A surface made largely of glycine-rich loops gives a binder few side chains to grip. This site on RsmD, a 16S rRNA methyltransferase from Actinomycetota, posed that problem, mixing exposed backbone with scattered aspartates and small nonpolar patches. All structures and binding effects described here were predicted by computation, and none was measured.

Target sequence: MSRIVAGTLGGRRIRTPAGTTTRPTSDRVREALFARAESLLGGPGGLDGLAVLDLYAGSGAVGLEALSRGAASAVLVESDRQAVAVLHANIALLGVGSRARVLPRRVERVLADTAPAPADLVFADPPYETGATALRHALATGERAGWLAAGAVVVVERSCRDDWEFPAGIALDGERRYGDTSLWYGHVDPSMT

Starting binder, a helical miniprotein of 63 residues: MSREDLEFLARLIRHIAERNSPRIDRIIEAARSGDDPERVRRMASNFLKRWLPWIRSALARRR

Structure prediction before any mutation:
Amino acid sequence: MSRIVAGTLGGRRIRTPAGTTTRPTSDRVREALFARAESLLGGPGGLDGLAVLDLYAGSGAVGLEALSRGAASAVLVESDRQAVAVLHANIALLGVGSRARVLPRRVERVLADTAPAPADLVFADPPYETGATALRHALATGERAGWLAAGAVVVVERSCRDDWEFPAGIALDGERRYGDTSLWYGHVDPSMT
Amino acid sequence: MSREDLEFLARLIRHIAERNSPRIDRIIEAARSGDDPERVRRMASNFLKRWLPWIRSALARRR
Repeated sequence: MSRIVAGTLGGRRIRTPAGTTTRPTSDRVREALFARAESLLGGPGGLDGLAVLDLYAGSGAVGLEALSRGAASAVLVESDRQAVAVLHANIALLGVGSRARVLPRRVERVLADTAPAPADLVFADPPYETGATALRHALATGERAGWLAAGAVVVVERSCRDDWEFPAGIALDGERRYGDTSLWYGHVDPSMT
Repeated sequence: MSREDLEFLARLIRHIAERNSPRIDRIIEAARSGDDPERVRRMASNFLKRWLPWIRSALARRR
């Protein structure tokens, strides 16, 4: 079980998928993630009215936290059937169905489609088997397909033993380490071709 | 500011607005629907705070 940390749903519990390789972000790490993301997005209340994209959503802990903190919407991408079921249960439990949309598909397939709307905040915590090159390619494809708004903040979770480099078009803002994992923060450069 | 600088600034503003129209539309809708005025103000202010430093940097690089 995990908890929504802050916002209108703060203190509410959510379920986590059992028996997975998913590495749930701790409450403390999620608090730090959103503090940094809000700062990059303009300061206090920085998520207000934003569209959020939670890639590899798992239980939805990050995407649902964003809704609690004032995001207008969250698109949660998850391909594992058990995790998708948990995600739907959490959306129902929190009563956020009007603001949450689950895409029960693989991230690389979703990001290859033309986006219905760009996201202002993107989070990616891929499973172990997704290597850095594959993730970088997916993000670049998603940027070209319209999934990332100009100036979008992109947060990637990696093992602290992995090097990470954002694709061209996403500028590095910084890295923060929490035990065995690092959160890498970037933003979509306003690039024109 | 020169006329060339002003034209460049106007094109930047149009570019930003076009790339962020769904976000801007959400601010407009929040205002129209009678949302908390302070929340609407924060939404607008945070959008501007996000983009002003970038605009200043882009103008500086022209010179």

Each candidate was made from the working design, the best so far, and compared with it.

The first candidate, M43L, replaced a methionine in the binder's second helix that lay against target Asp48 and Gly49. Its predicted binding was judged far worse, and it was dropped. No bound arrangement could be modelled reliably. Branched leucine may have fitted this loop less well than slender, flexible methionine.

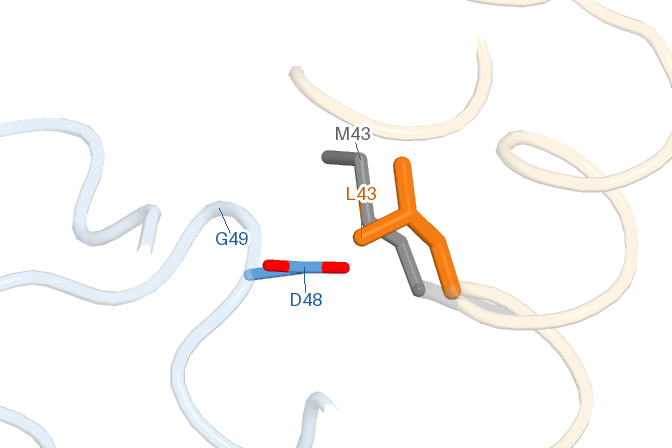
M43L beside target Asp48 and Gly49, with the old side chain gray, the new one orange and target residues blue. Only one of the repeated predictions is pictured each time, with dashes for its possible hydrogen bonds; the text follows the consensus of the predictions, so the two can differ.

W51F changed a second-helix tryptophan that rested on target Ala150, Gly151 and Pro190. The modelled hold tightened, and this became the working design. Phenylalanine kept the same partners, while binder Asn20 gained a hydrogen bond to the Ala150 backbone and binder Asn46 lost one to target Pro44. The smaller ring perhaps let the helices settle differently.

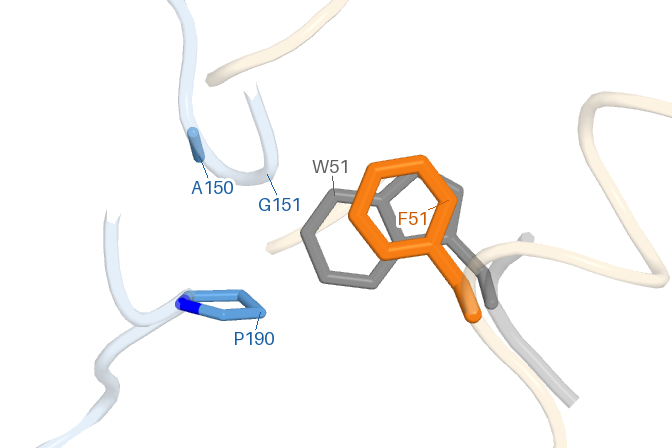
W51F with target Ala150, Gly151 and Pro190.

Near the binder's C-terminus, Arg61 had no lasting target contact. When R61K was introduced, predicted affinity held about level, and arginine stayed. Lysine found no partner either.

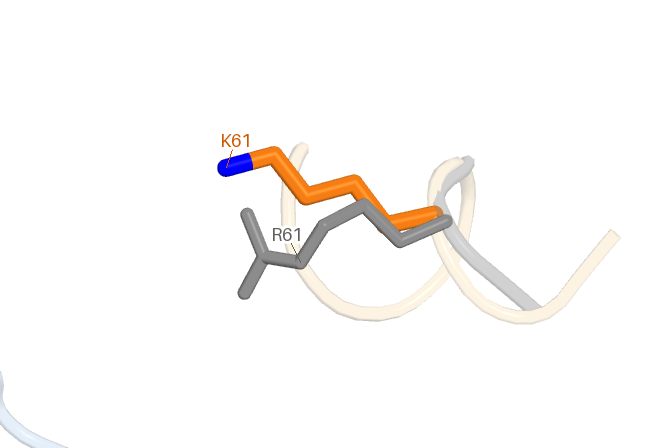
R61K, with no target residue close enough to draw.

The next candidate paired H15L with R50E. First-helix His15 grazed target Met192, and second-helix Arg50 hydrogen-bonded to the backbone of target Leu40 and Gly151. Computed binding was far worse, with no trustworthy placement on the target, and both were discarded. Glutamate cannot donate hydrogen bonds to backbone carbonyls, a plausible cause, but neither substitution was tested alone.

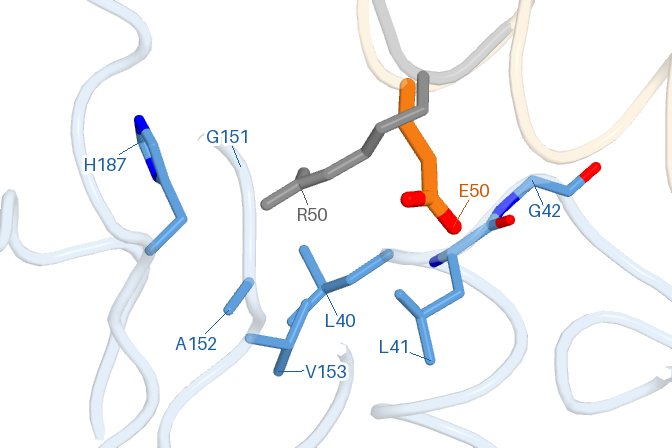
R50E laid onto the earlier design's pose, near target Leu40, Gly151 and His187.

N20A removed the first-helix amide that bonded to the backbone of target Ala150. The predicted grip loosened, so asparagine was retained. Alanine made no steady contact. Binder Leu12 and His15 reached target Pro190, and binder Arg19 paired with target Glu143, but these gains apparently could not offset losing the hydrogen bond and binder Phe51's contact with Pro190.

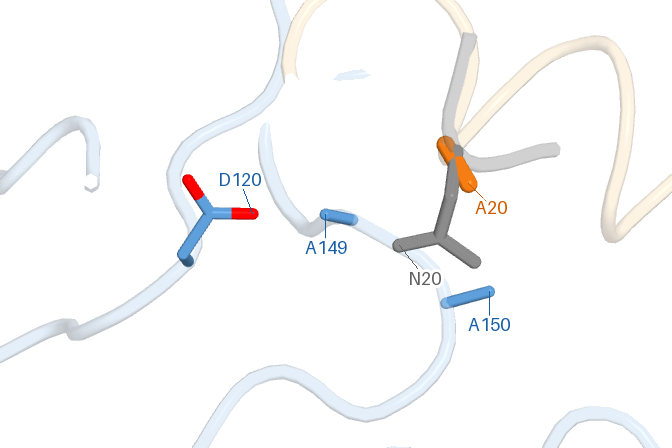
N20A near target Asp120, Ala149 and Ala150.

Arg23, in the binder's first helix, leaned on target Leu50. When R23L went in, predicted affinity rose, and the substitution was carried forward. Leucine also met Leu50, plausibly suiting this nonpolar neighbour better than a long, charged side chain. Elsewhere, binder Leu12 met target Pro190, and binder Asn46 and Lys49 gained backbone hydrogen bonds to target Pro44 and Gly42. Binder Arg50 lost its backbone bonds, and binder Arg39 its salt bridge to target Asp48.

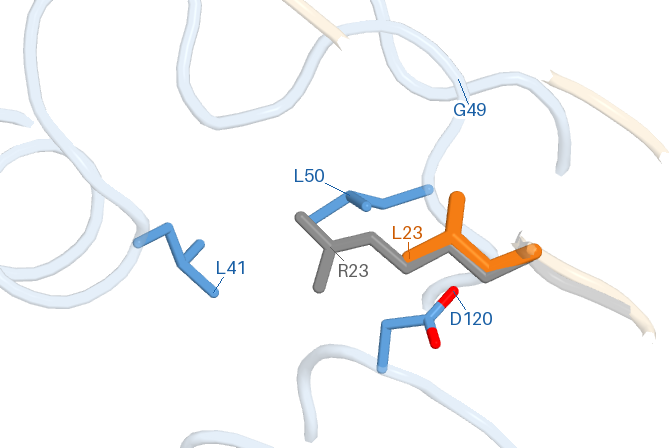
R23L among target Leu41, Gly49, Leu50 and Asp120.

R61K was then tried again, with binder Arg61 now forming a salt bridge to target Asp189 and a hydrogen bond to target Ser191. Against this working design, predicted binding was worse, and arginine remained. Lysine kept neither contact, probably lacking the reach and multiple donors of the guanidinium group. The same substitution could thus be neutral in one setting and costly in another.

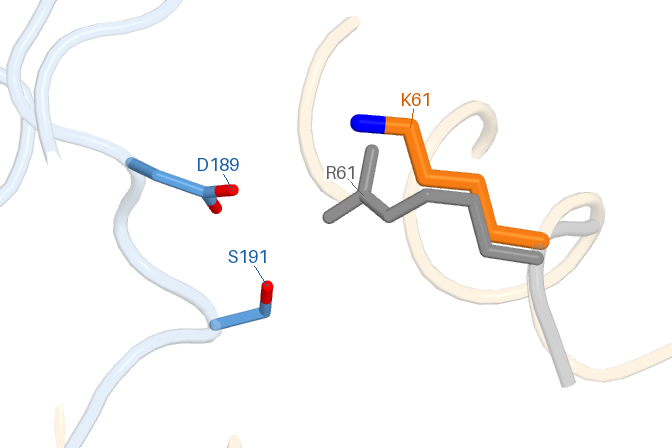
R61K with target Asp189 and Ser191.

S33R altered a first-helix serine that had no stable partner on the target. The modelled hold was essentially unchanged, and the substitution was not kept. Even the longer arginine did not engage the target.

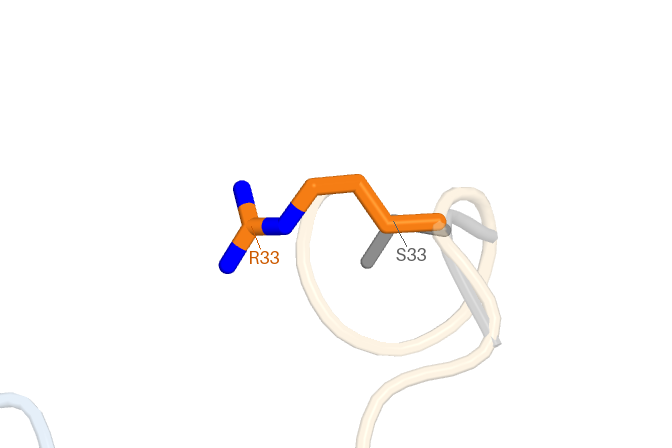
S33R, with no target residue within drawing range.

Ser57, in the binder's second helix, also lacked a steady contact. With S57T, expected affinity stayed about the same, and serine was retained. Threonine's extra methyl group added no contact.

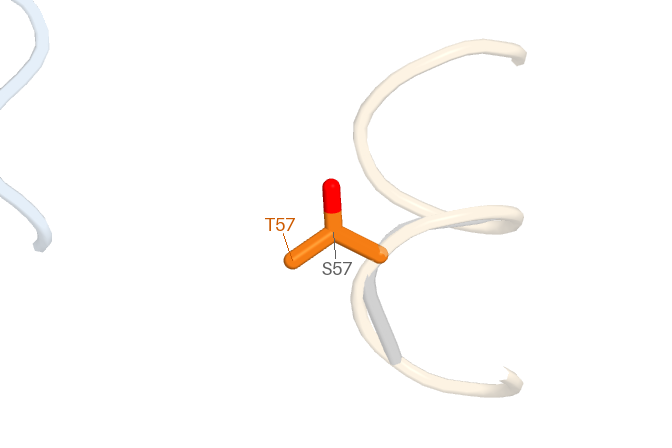
S57T, with no target residue near enough to show.

I55L exchanged a second-helix isoleucine, without any persistent target contact, for its isomer. Computed binding came out worse, and the candidate was set aside. Leucine made no contact either, but binder His15 lost target Thr193 and binder Phe51 lost target Pro190, although binder Arg50 regained its bond to target Gly151. The cause was unclear, though packing within the binder may have shifted.

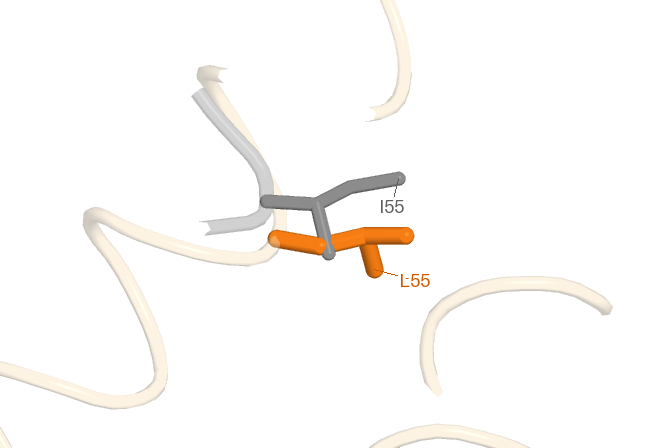
I55L, with no target residue close enough to appear.

L6E and P53W came together, one in each binder helix, replacing residues that did not steadily touch the target. The predicted hold tightened, and both entered the working design. Glu6 remained unengaged, whereas Trp53 lay against target His187. Binder Arg50 bonded to the backbone of target Gly151 again, and binder Phe51 lost its target contacts. The new ring contact, or removing proline from a helix, could explain the gain, but a contribution from L6E could not be excluded.

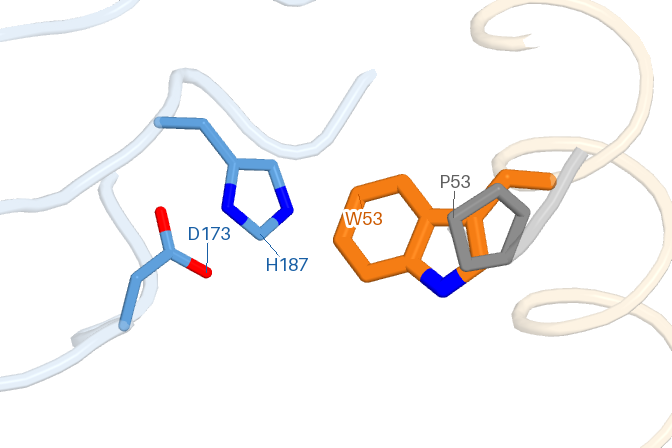
P53W beside target Asp173 and His187.

W53Y put a smaller ring where binder Trp53 met target His187. Predicted affinity held roughly steady, and tryptophan stayed. Tyrosine only brushed His187, suggesting that close packing there was not essential.

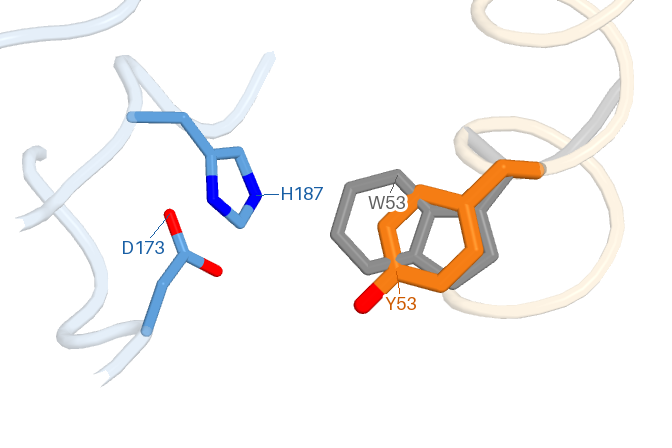
W53Y with target Asp173 and His187.

Another candidate combined M43K with W53Y, changing the binder residues that touched target Asp48 and His187, respectively. Its modelled binding was judged far worse, and it was dropped. Lys43 scarcely met Asp48 despite their opposite charges, while Tyr53 contacted target Leu40 and hydrogen-bonded to target Asp173. Binder Leu12, Asn20 and Pro22 all lost contacts. Since W53Y alone had been neutral, M43K was the likelier cause.

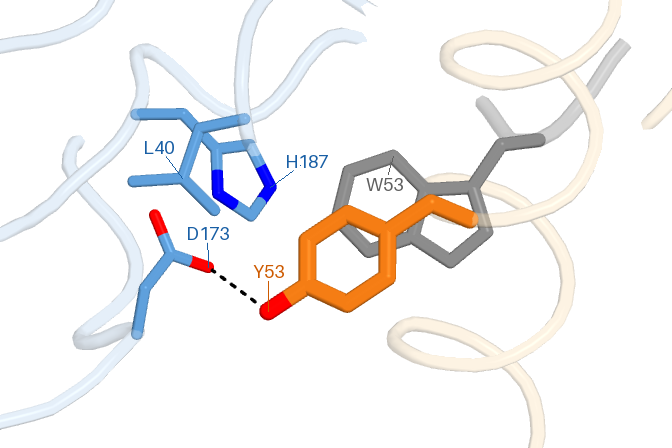
W53Y near target Leu40, Asp173 and His187.

L23S shortened the binder leucine that rested on target Leu50. The computed hold barely changed, and leucine was kept. Serine only skimmed target Leu50 and Asp120, while binder Asn20 and Trp54 settled against target Ala150. The earlier gain from R23L may therefore have owed more to removing arginine than to leucine's packing.

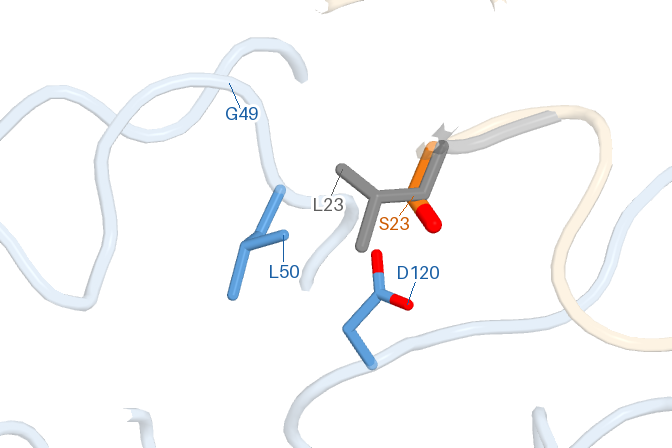
L23S beside target Gly49, Leu50 and Asp120.

Binder Arg19 lay against target Ala150, and binder Arg42, on the second helix, formed a salt bridge with target Asp48. When R19L and R42M were introduced together, predicted affinity fell sharply, and neither was adopted. Leu19 still touched Ala150, but Met42 lay on target Pro44, and binder Leu12, His15 and Asn20 lost contacts. Losing the charge pair was a reasonable explanation, though the two effects were not separated.

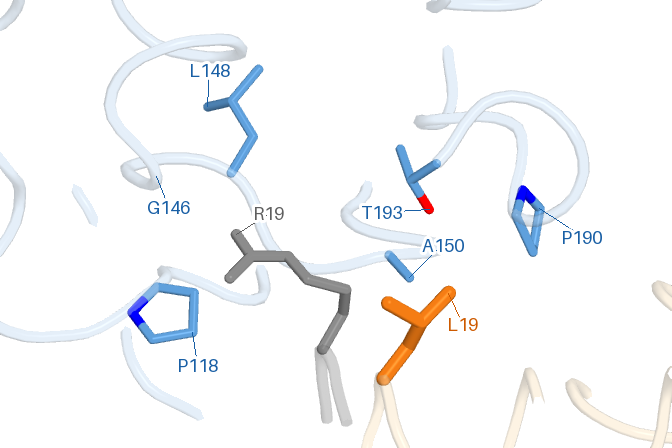
R19L with nearby target residues including Pro118, Ala150 and Pro190.

W54Q replaced a second-helix tryptophan that covered target Gly151 and Pro190. Compared with the working design, its predicted binding was far worse, so tryptophan remained. Glutamine touched target Ala150 and Pro190, and binder Leu12 lost target Ser191. A small polar amide probably could not match a broad ring lying over glycine and proline.

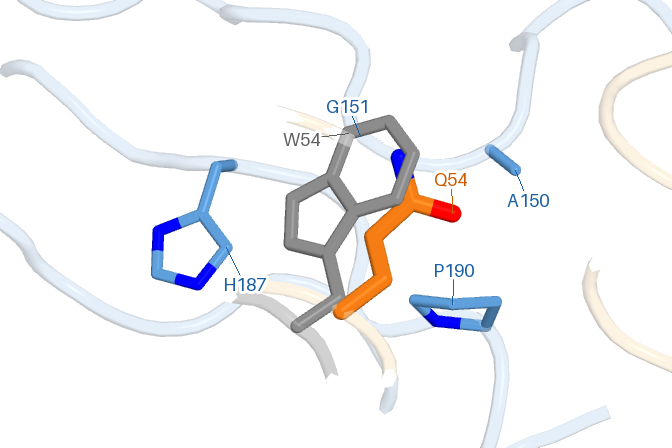
W54Q among target Ala150, Gly151, His187 and Pro190.

L23Y and R26K both changed the first helix, where binder Leu23 met target Leu50 and binder Arg26 linked target Asp120 with the backbone of target Gly49. The modelled hold loosened greatly, and both were discarded. Tyr23 still touched Leu50, and Lys26 kept the salt bridge but not the backbone hydrogen bond. Binder Leu12, His15 and Asn20 again lost contacts. Either the missing bond or tyrosine's bulk could have been responsible.

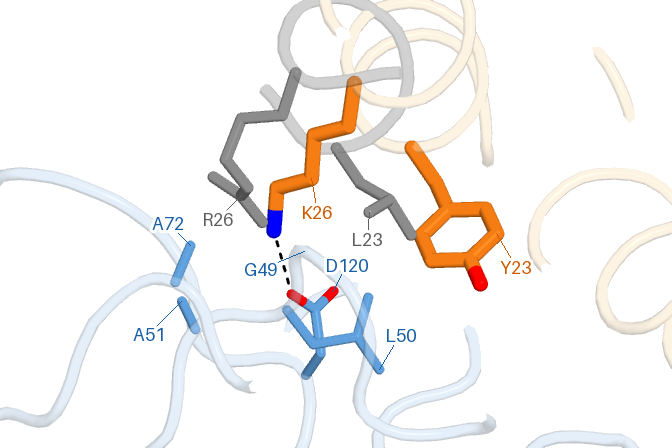
R26K and L23Y near target Gly49, Leu50 and Asp120.

The best design overall carried L6E, R23L, W51F and P53W. It was predicted to bind far better than the start, with a confidently modelled interface.

Final sequence: MSREDEEFLARLIRHIAERNSPLIDRIIEAARSGDDPERVRRMASNFLKRFLWWIRSALARRR

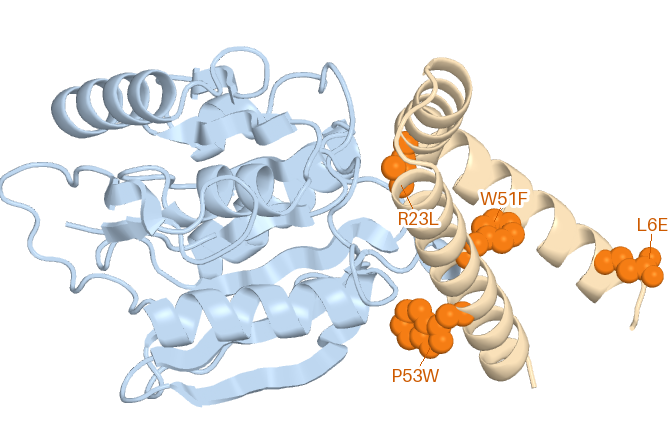
The final complex, with the target pale blue, the binder pale orange and side chains that differ from the start as orange spheres.

The predictions favored a binder that offered hydrogen-bond donors to this target's exposed backbone and arginines to its aspartates. Binder Asn20, bonding to target Ala150, and binder Arg61, reaching target Asp189 and Ser191, were supported by single substitutions. Binder Arg26, Arg42 and Arg50, facing target Asp120, Asp48 and Gly151, also appeared worth keeping, though that evidence came from paired changes. Binder Arg39, Asn46 and Lys49 extended the polar network but were never varied.

For packing, the models preferred methionine at binder position 43, against target Asp48, and tryptophan at 54, over target Gly151 and Pro190. They favored phenylalanine over tryptophan at binder position 51, and accepted tryptophan or tyrosine at 53 and leucine or serine at 23. They argued against arginine at 23, lysine in place of an engaged arginine, and leucine for binder Ile55, which mattered even without a steady contact on the target.